# Mutating a nanobody against a beta-lactamase hydrolase-like protein

The target is the beta-lactamase hydrolase-like protein phosphatase-like domain-containing protein from Alphaproteobacteria.

Target sequence: MSIRQLTPEFFVAGQITPEDVPALKEHGFASLICNRPDGEEPGQPTVAEVTKAAEEIGLELVFIPVDHSSDLHEAATRTADALKHLPSPVLAYCRSGARSTTLFQAAQSIQT

Starting nanobody, numbered sequentially along the chain: QVQLVESGGGMVQPGGSLRLSCAASGFLFRYYYMSWVRRAPGKGPEWVSYISPIGDEIDYADSVKGRFTISRDNAKNTLYLQMNSLKPEDTALYYCARSLEGLGLSDLDIWGQGTQVTVSS

Folding the sequences together gives this model.
């Protein structure tokens, strides 16, 4: 599990599993964002599975999926809205962290 | 609709330079990774370089590293490739292409028509 810091309050990663979730809370993450639609790869953990693991230990998860068919400005707006309410530090994930990085950077320009 | 149009190709002697441009329209350019890919005569496509949406992540194929520079201007919806110290092996049809995530050729969903670069003495 490789985690990249974008700011002191916001981090990105590639796909996480339900089994990773307890360690993420232990590392101090207070909330999660999933940017990956279900079903992109065989054996991919579903957002429902990760959400269940997060809820069992009191970790909030928001689902903002994006792919090539998505309204990317709307997804960035939803990300900006979520960041107003989610406790930090936040970990967002997709397949590699790339979509999560793009949405965070776009959301920062909306919040100014 | 969604369109990528390359320009700036041409014929140049070994050691010369060219600057390619790729004009994007019909989509939110600033949200996409952009790549340059080339196809040499008789060969399959070869990845050349990519640049992240805001330009903070960049990488190159080993064969062009130190000679080529990728850049983008999000205000003009334009991708660039500065090619210096050109060699005959750089002769190819050069394409720009976009992806949302992933750097493999299969991750590139929209491609331009290409611009020809020919390096010969």
């Amino acid at each position: 599990m490789s985690i990249r810091q974008l700011t002191p309050e916001f981090f990105v990663a590639g796909q996480i599993t339900p089994e990773d979730v307890p360690a993420l809370k232990e590392h101090g993450f207070a909330s999660l964002i999933c940017n990956r639609p279900d079903g992109e790869e065989p054996g991919q953990p579903t957002v429902a599975e990760v959400t269940k693991a997060a809820e069992e230990i009191g970790l909030e998860l928001v689902f903002i999926p994006v792919d090539h068919s998505s309204d990317l400005h709307e997804a960035a707006t939803r990300t900006a809205d979520a960041l107003k309410h989610l406790p930090s530090p936040v970990l967002a994930y997709c397949r590699s962290g790339a979509r999560s990085t793009t949405l965070f950077q776009a959301a920062q320009s909306i919040q100014t | 609709q969604v369109q990528l149009v390359e320009s700036g190709g041409g014929m140049v002697q070994p050691g010369g330079s060219l600057r390619l441009s790729c004009a994007a329209s019909g989509f939110l350019f600033r949200y996409y990774y952009m790549s340059w890919v080339r196809r040499a005569p008789g060969k399959g496509p070869e990845w050349v370089s990519y640049i992240s949406p805001i330009g903070d992540e960049i990488d190159y194929a080993d064969s062009v590293k130190g000679r080529f520079t990728i850049s983008r201007d999000n205000a003009k919806n334009t991708l660039y490739l500065q090619m210096n110290s050109l060699k005959p092996e750089d002769t190819a049809l050069y394409y720009c292409a976009r992806s949302l995530e992933g750097l493999g050729l299969s991750d590139l969903d929209i491609w331009g028509q290409g611009t020809q670069v020919t390096v010969s003495s």

Nothing here is measured in a lab: the structures and the effects on binding are all computed predictions.

Round 1. D107W replaces the binder's Asp107, a CDR3 residue that forms a salt bridge with Arg95 in a target loop. From what the model says, the mutation likely diminishes binding greatly. The variant has no reliable bound structure, so there are no new contacts to read. Giving up a charge pair for a bulky, neutral ring is a plausible cause.

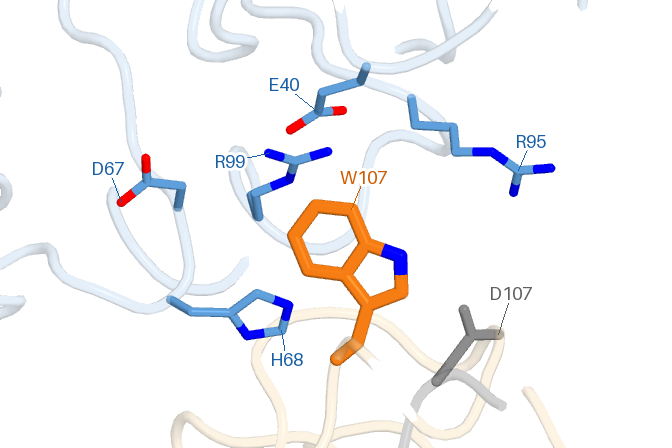
D107W near target Glu40, His68, Arg95 and Arg99, with the old side chain in gray, the new one in orange and target residues in blue. Only one of the repeated predictions is pictured each time, with dashes for its possible hydrogen bonds; the text counts only contacts that most of the models share.

Round 2. P53G removes the CDR2 proline that rests against Thr102 on a target helix. After this mutation, the binder likely binds far more loosely. The model cannot place it with confidence. Glycine has neither proline's ring nor its rigidity, so both the contact and the loop's shape may suffer.

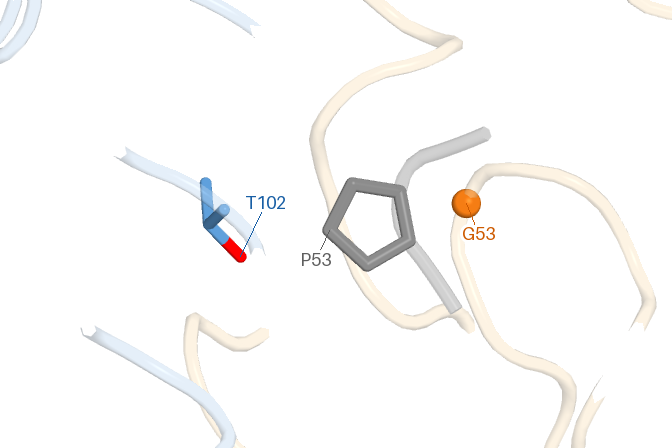
P53G beside target Thr102.

Round 3. L100W enlarges a CDR3 leucine nestled among the target's Asp67, His68, Leu72 and Arg99. When it is introduced into the baseline, predicted binding is severely weakened. No convincing complex emerges, perhaps because a space that suits leucine cannot take an indole ring.

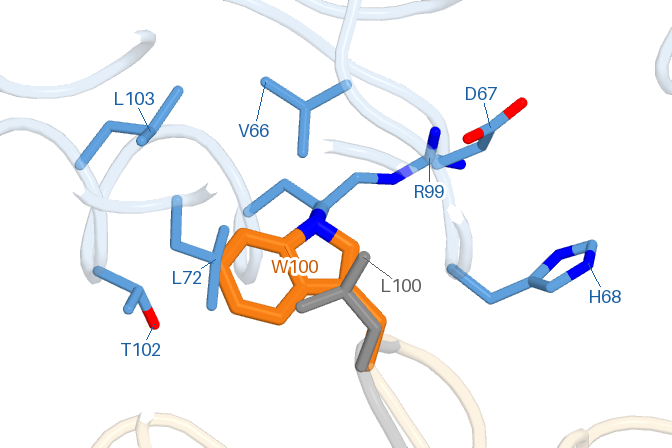
L100W among target Asp67, His68, Leu72 and Arg99.

Round 4. E101Q neutralizes Glu101 in CDR3, which forms a salt bridge with target Arg99 and hydrogen bonds with the target's Ser96 side chain and the backbone of Arg95 and Ser96. The E101Q variant is predicted to bind much worse. Its position on the target is uncertain. Glutamine is nearly the same size as glutamate, which points to the charged carboxylate as the feature that matters.

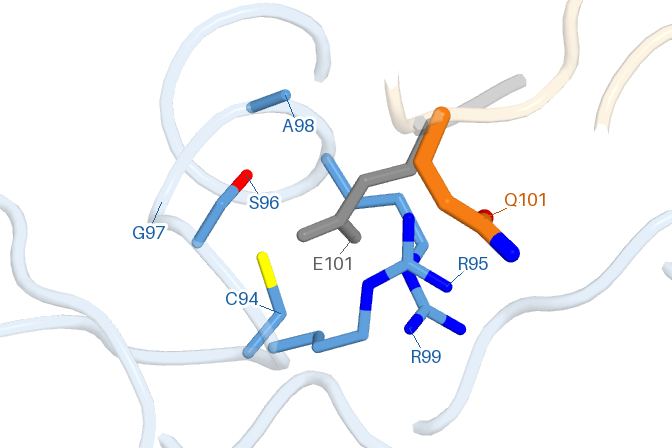
E101Q, overlaid on the earlier design's pose, with target Arg95, Ser96, Ala98 and Arg99.

Round 5. S99Y puts a large aromatic group in place of a CDR3 serine that only grazes target His68. Modelled binding after S99Y is far weaker. There is no trustworthy structure to inspect, but tyrosine may crowd the base of the loop. The starting design remains the baseline.

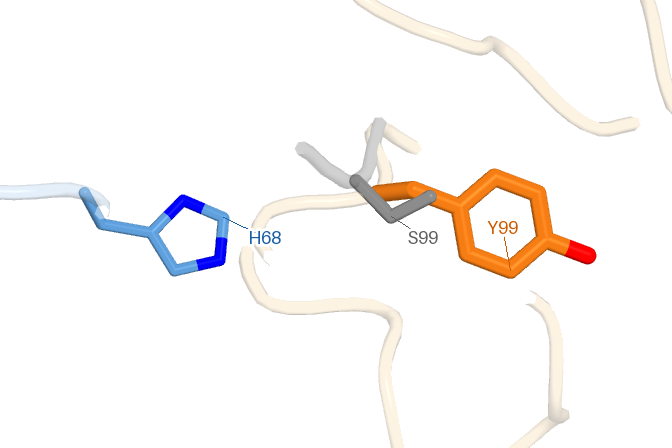
S99Y, overlaid on the earlier design's pose, next to target His68.

Round 6. R30G strips the side chain from Arg30 in CDR1, which makes only glancing contact with His73 on a target helix. According to the model, this likely enhances binding, and R30G joins the baseline. Gly30 has no lasting contact with the target, so its contacts do not explain the gain. Removing a long, charged side chain may let CDR1 settle more comfortably.

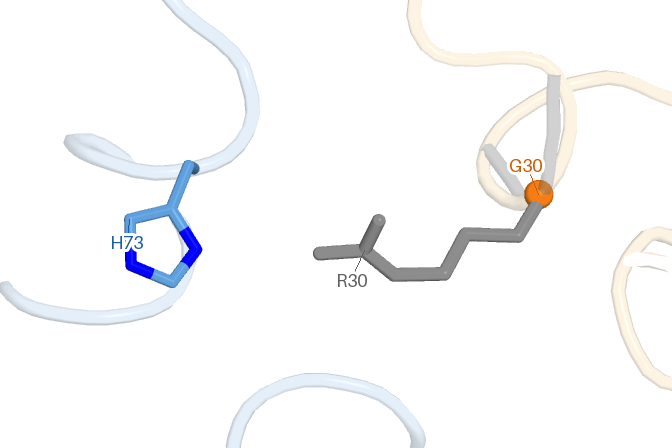
R30G near target His73.

Round 7. G102A adds a methyl group to a CDR3 glycine that brushes target Arg95 and Ser96. After G102A, the binder is expected to bind tighter, and the baseline becomes R30G+G102A. The alanine makes no consistent contact itself, but its binder neighbor Leu103 now lies against target Ser96. The benefit may be indirect, with alanine steering the backbone toward a shape that fits.

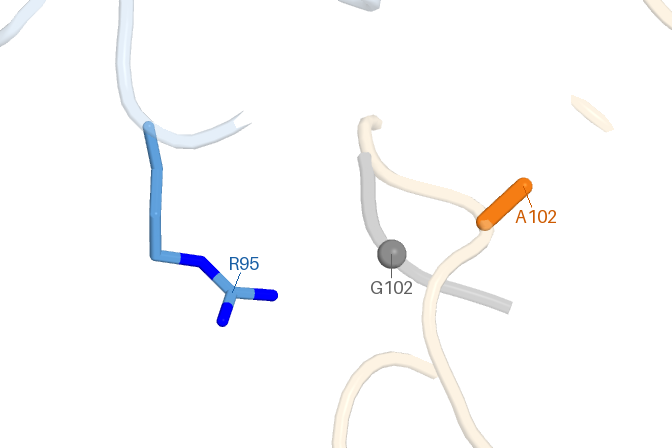
G102A near target Arg95.

Round 8. L100Q puts a polar amide at the binder's Leu100, which in this baseline touches target Asp67, His68 and Arg99. With the mutation in place, computed binding is sharply weakened. The model finds no dependable arrangement for the pair. Taken with L100W, this suggests that the site needs a side chain both nonpolar and moderate in size.

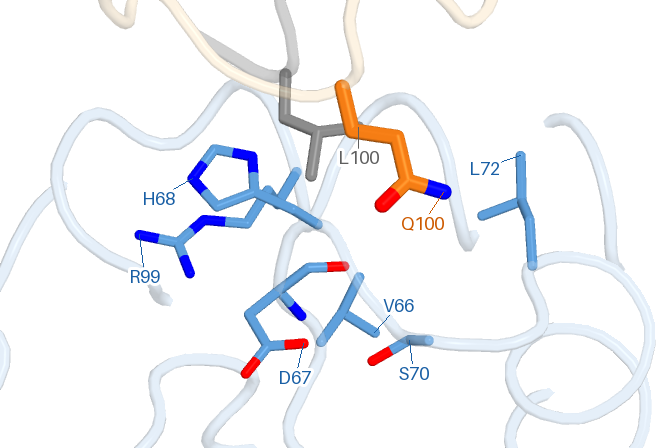
L100Q among target Asp67, His68, Leu72 and Arg99.

Round 9. E101F substitutes phenylalanine for the binder glutamate that hydrogen bonds to target Ser96 and pairs with target Arg99. The variant is predicted to bind far worse. Its bound position is unresolved. Like glutamine, phenylalanine lacks the negative charge that this polar, arginine-flanked site seems to require.

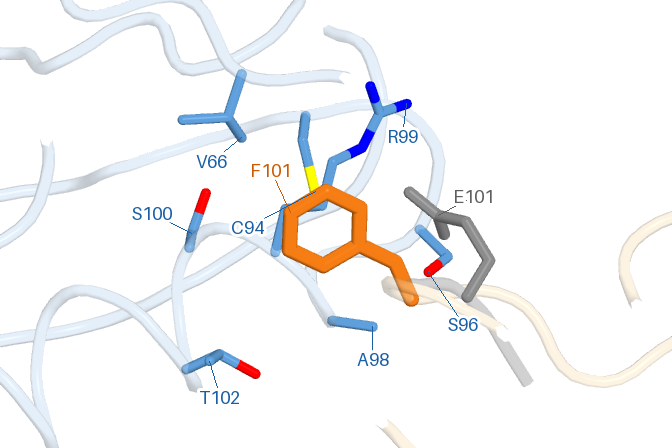
E101F, overlaid on the earlier design's pose, with target Cys94, Ser96, Ala98 and Arg99.

Round 10. Y31H shrinks a CDR1 tyrosine that lies across the target's helical residues Leu72, His73, Thr102 and Ala106 and hydrogen bonds to His73. Predicted binding after Y31H is much weaker. No credible complex forms in the model. Histidine is probably too short and polar to cover the same patch.

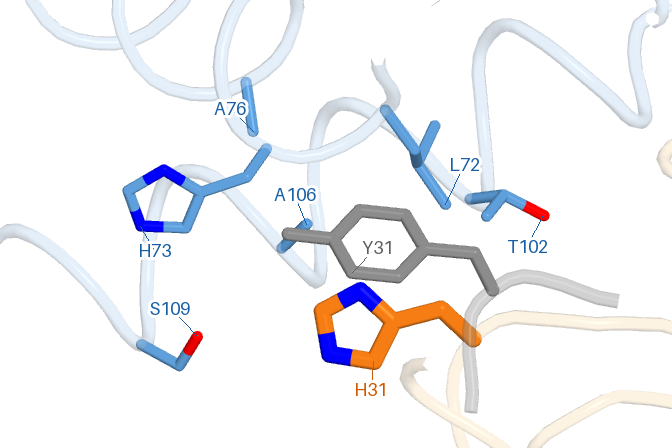
Y31H facing target Leu72, His73, Thr102 and Ala106.

Round 11. D56T changes the CDR2 aspartate that hydrogen bonds to Gln105 on a target helix. Going by the model, it likely diminishes binding. Thr56 only skims Gln105, and the hydrogen bond is gone. Threonine's hydroxyl may not reach as far as the carboxylate does.

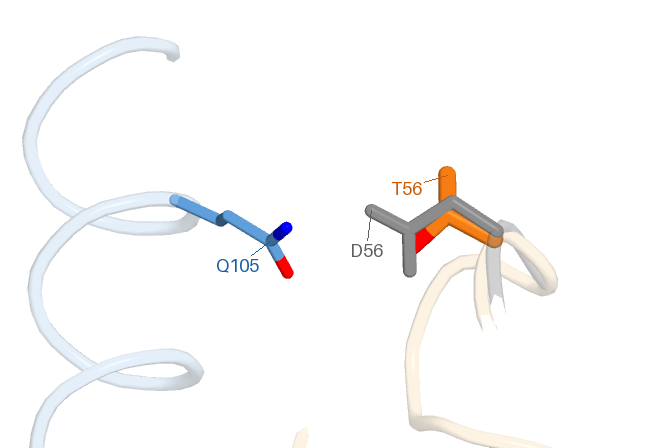
D56T beside target Gln105.

Round 12. D109I replaces a CDR3 aspartate that both touches target His68 and hydrogen bonds to it. After D109I, the binder is expected to bind more loosely. Ile109 still meets His68 but cannot make the bond, and binder Tyr31 loses contact with target Thr102. Either loss could contribute, and the second hints that the branched side chain disturbs the wider fit.

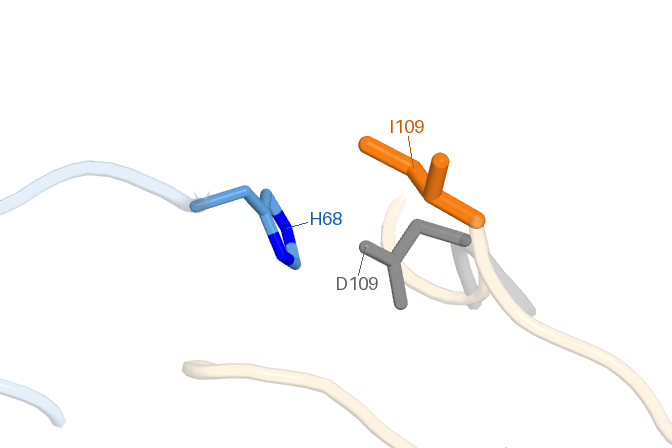
D109I beside target His68.

Round 13. D107W returns, now on the R30G+G102A baseline, where Asp107 still pairs with target Arg95. When it is introduced, modelled binding is weakened. Trp107 leans on target Glu40, Arg95 and Arg99, but the salt bridge disappears. So do binder Leu100's contact with target His68, binder Asp109's hydrogen bond to that histidine, and binder Leu103's contact with target Ser96. The ring apparently finds room at the expense of the rest of CDR3.

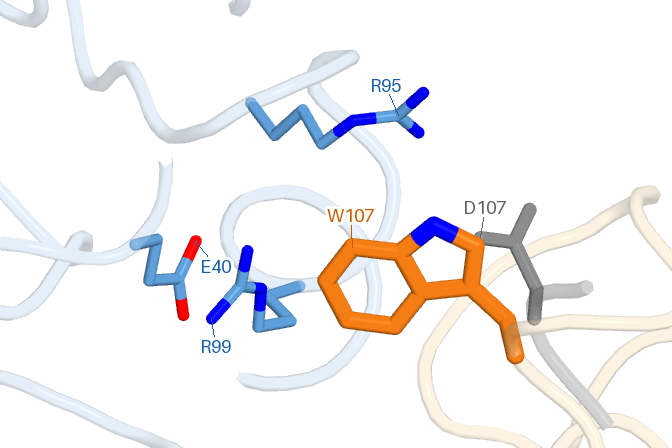
D107W with target Glu40, Arg95 and Arg99.

Round 14. D56N swaps the binder's Asp56, the hydrogen bond partner of target Gln105, for its neutral counterpart. The D56N variant binds worse in the prediction. Asn56, like threonine before it, barely reaches Gln105. Since asparagine matches aspartate in length, reach alone is an unlikely explanation, and the bond probably depends on the carboxylate being a stronger acceptor.

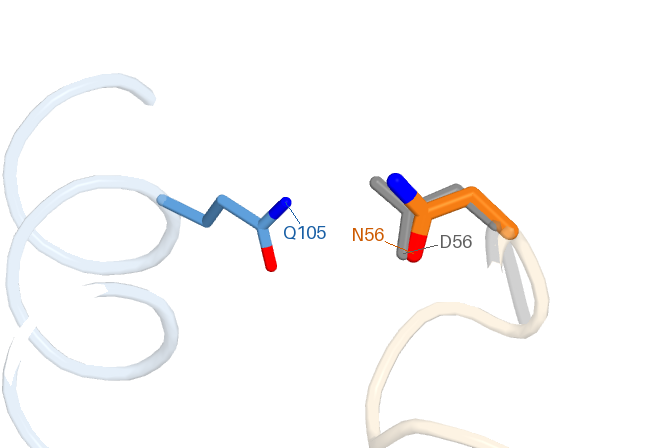
D56N beside target Gln105.

Round 15. P53Q puts a long, polar side chain where the binder's Pro53 meets target Thr102. Computed binding after P53Q is far weaker. The model settles on no clear binding position. With a smaller and a larger replacement both faring badly, proline's compact ring and fixed backbone look like the useful features.

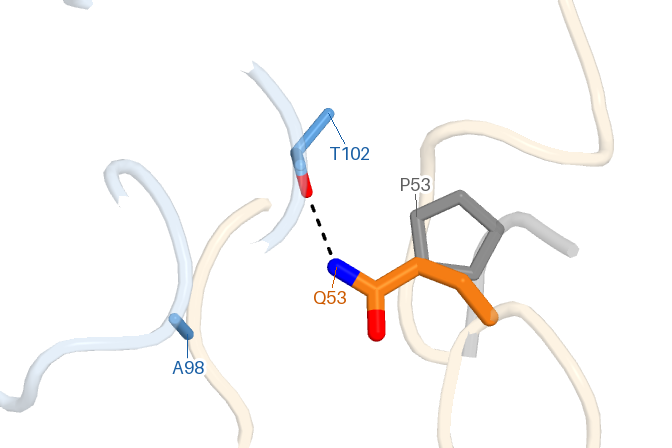
P53Q near target Ala98 and Thr102.

Round 16. Y32W widens the aromatic ring of Tyr32 in CDR1, which sits against target Leu72. From what the model says, it likely enhances binding, and the baseline becomes R30G+Y32W+G102A. Trp32 keeps the Leu72 contact and also reaches target His68, while binder Asp109 loses its hydrogen bond to that histidine. The broader packing seems to outweigh the lost bond.

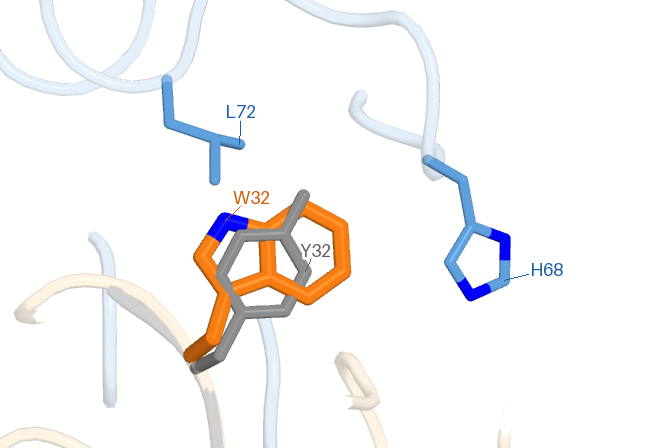
Y32W against target His68 and Leu72.

Round 17. D107W is made on the baseline carrying Trp32, again replacing the salt bridge partner of target Arg95. After the mutation, the binder is predicted to bind more loosely. Trp107 contacts target Glu40 and Arg95 and gains a backbone hydrogen bond to target His68, but binder Leu103 comes away from target Ser96. The new contacts appear not to repay that loss and the missing charge pair, and Asp107 stays.

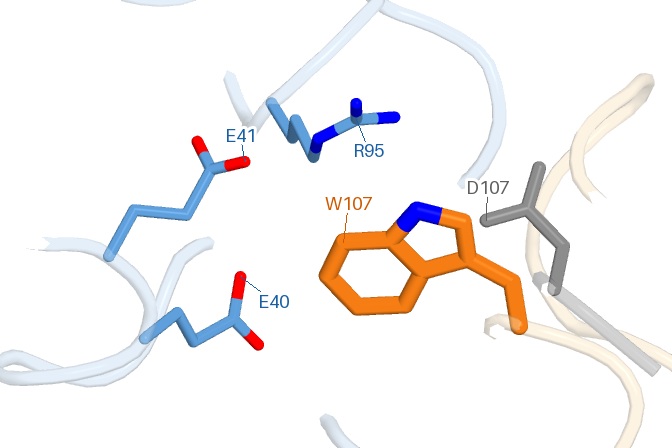
D107W with target Glu40, Glu41 and Arg95.

The best design overall is R30G+Y32W+G102A, which has a confidently modelled interface and is predicted to bind far better than the starting nanobody.

Final sequence: QVQLVESGGGMVQPGGSLRLSCAASGFLFGYWYMSWVRRAPGKGPEWVSYISPIGDEIDYADSVKGRFTISRDNAKNTLYLQMNSLKPEDTALYYCARSLEALGLSDLDIWGQGTQVTVSS

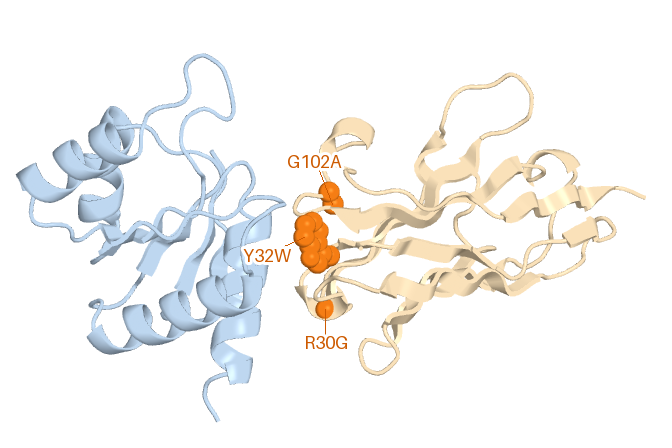
The whole final complex, with the target in pale blue, the binder in pale orange and the side chains that differ from the start as orange spheres.

For this target, the predictions favor acidic side chains at several binder positions. Glu101 engages target Ser96 and Arg99, Asp107 pairs with target Arg95, and Asp56 hydrogen bonds to target Gln105. Even the closely matched amides fall short at positions 101 and 56. Binder Asp109 is also preferred to isoleucine beside target His68, although its hydrogen bond seems dispensable.

Around those charges, the model favors closely fitted packing. The binder's Tyr31 spans the target helices, Trp32 covers target His68 and Leu72, Pro53 sits on target Thr102, and a medium-sized, nonpolar Leu100 fits among target Asp67, His68 and Arg99. Binder Tyr33 and Ile54 touch target Ala98 and Gln105 respectively, though no round varies them. Glycine at binder position 30 and alanine at 102 improve predicted binding without steady contacts of their own, possibly through loop shape.

The predictions argue against neutralizing the tested acids, replacing Pro53, shrinking Tyr31, making Leu100 polar, or putting large aromatic rings at CDR3 positions 99, 100, 101 and 107. The one place where a larger ring helps is binder position 32, where it extends an existing contact and leaves the CDR3 salt bridges intact.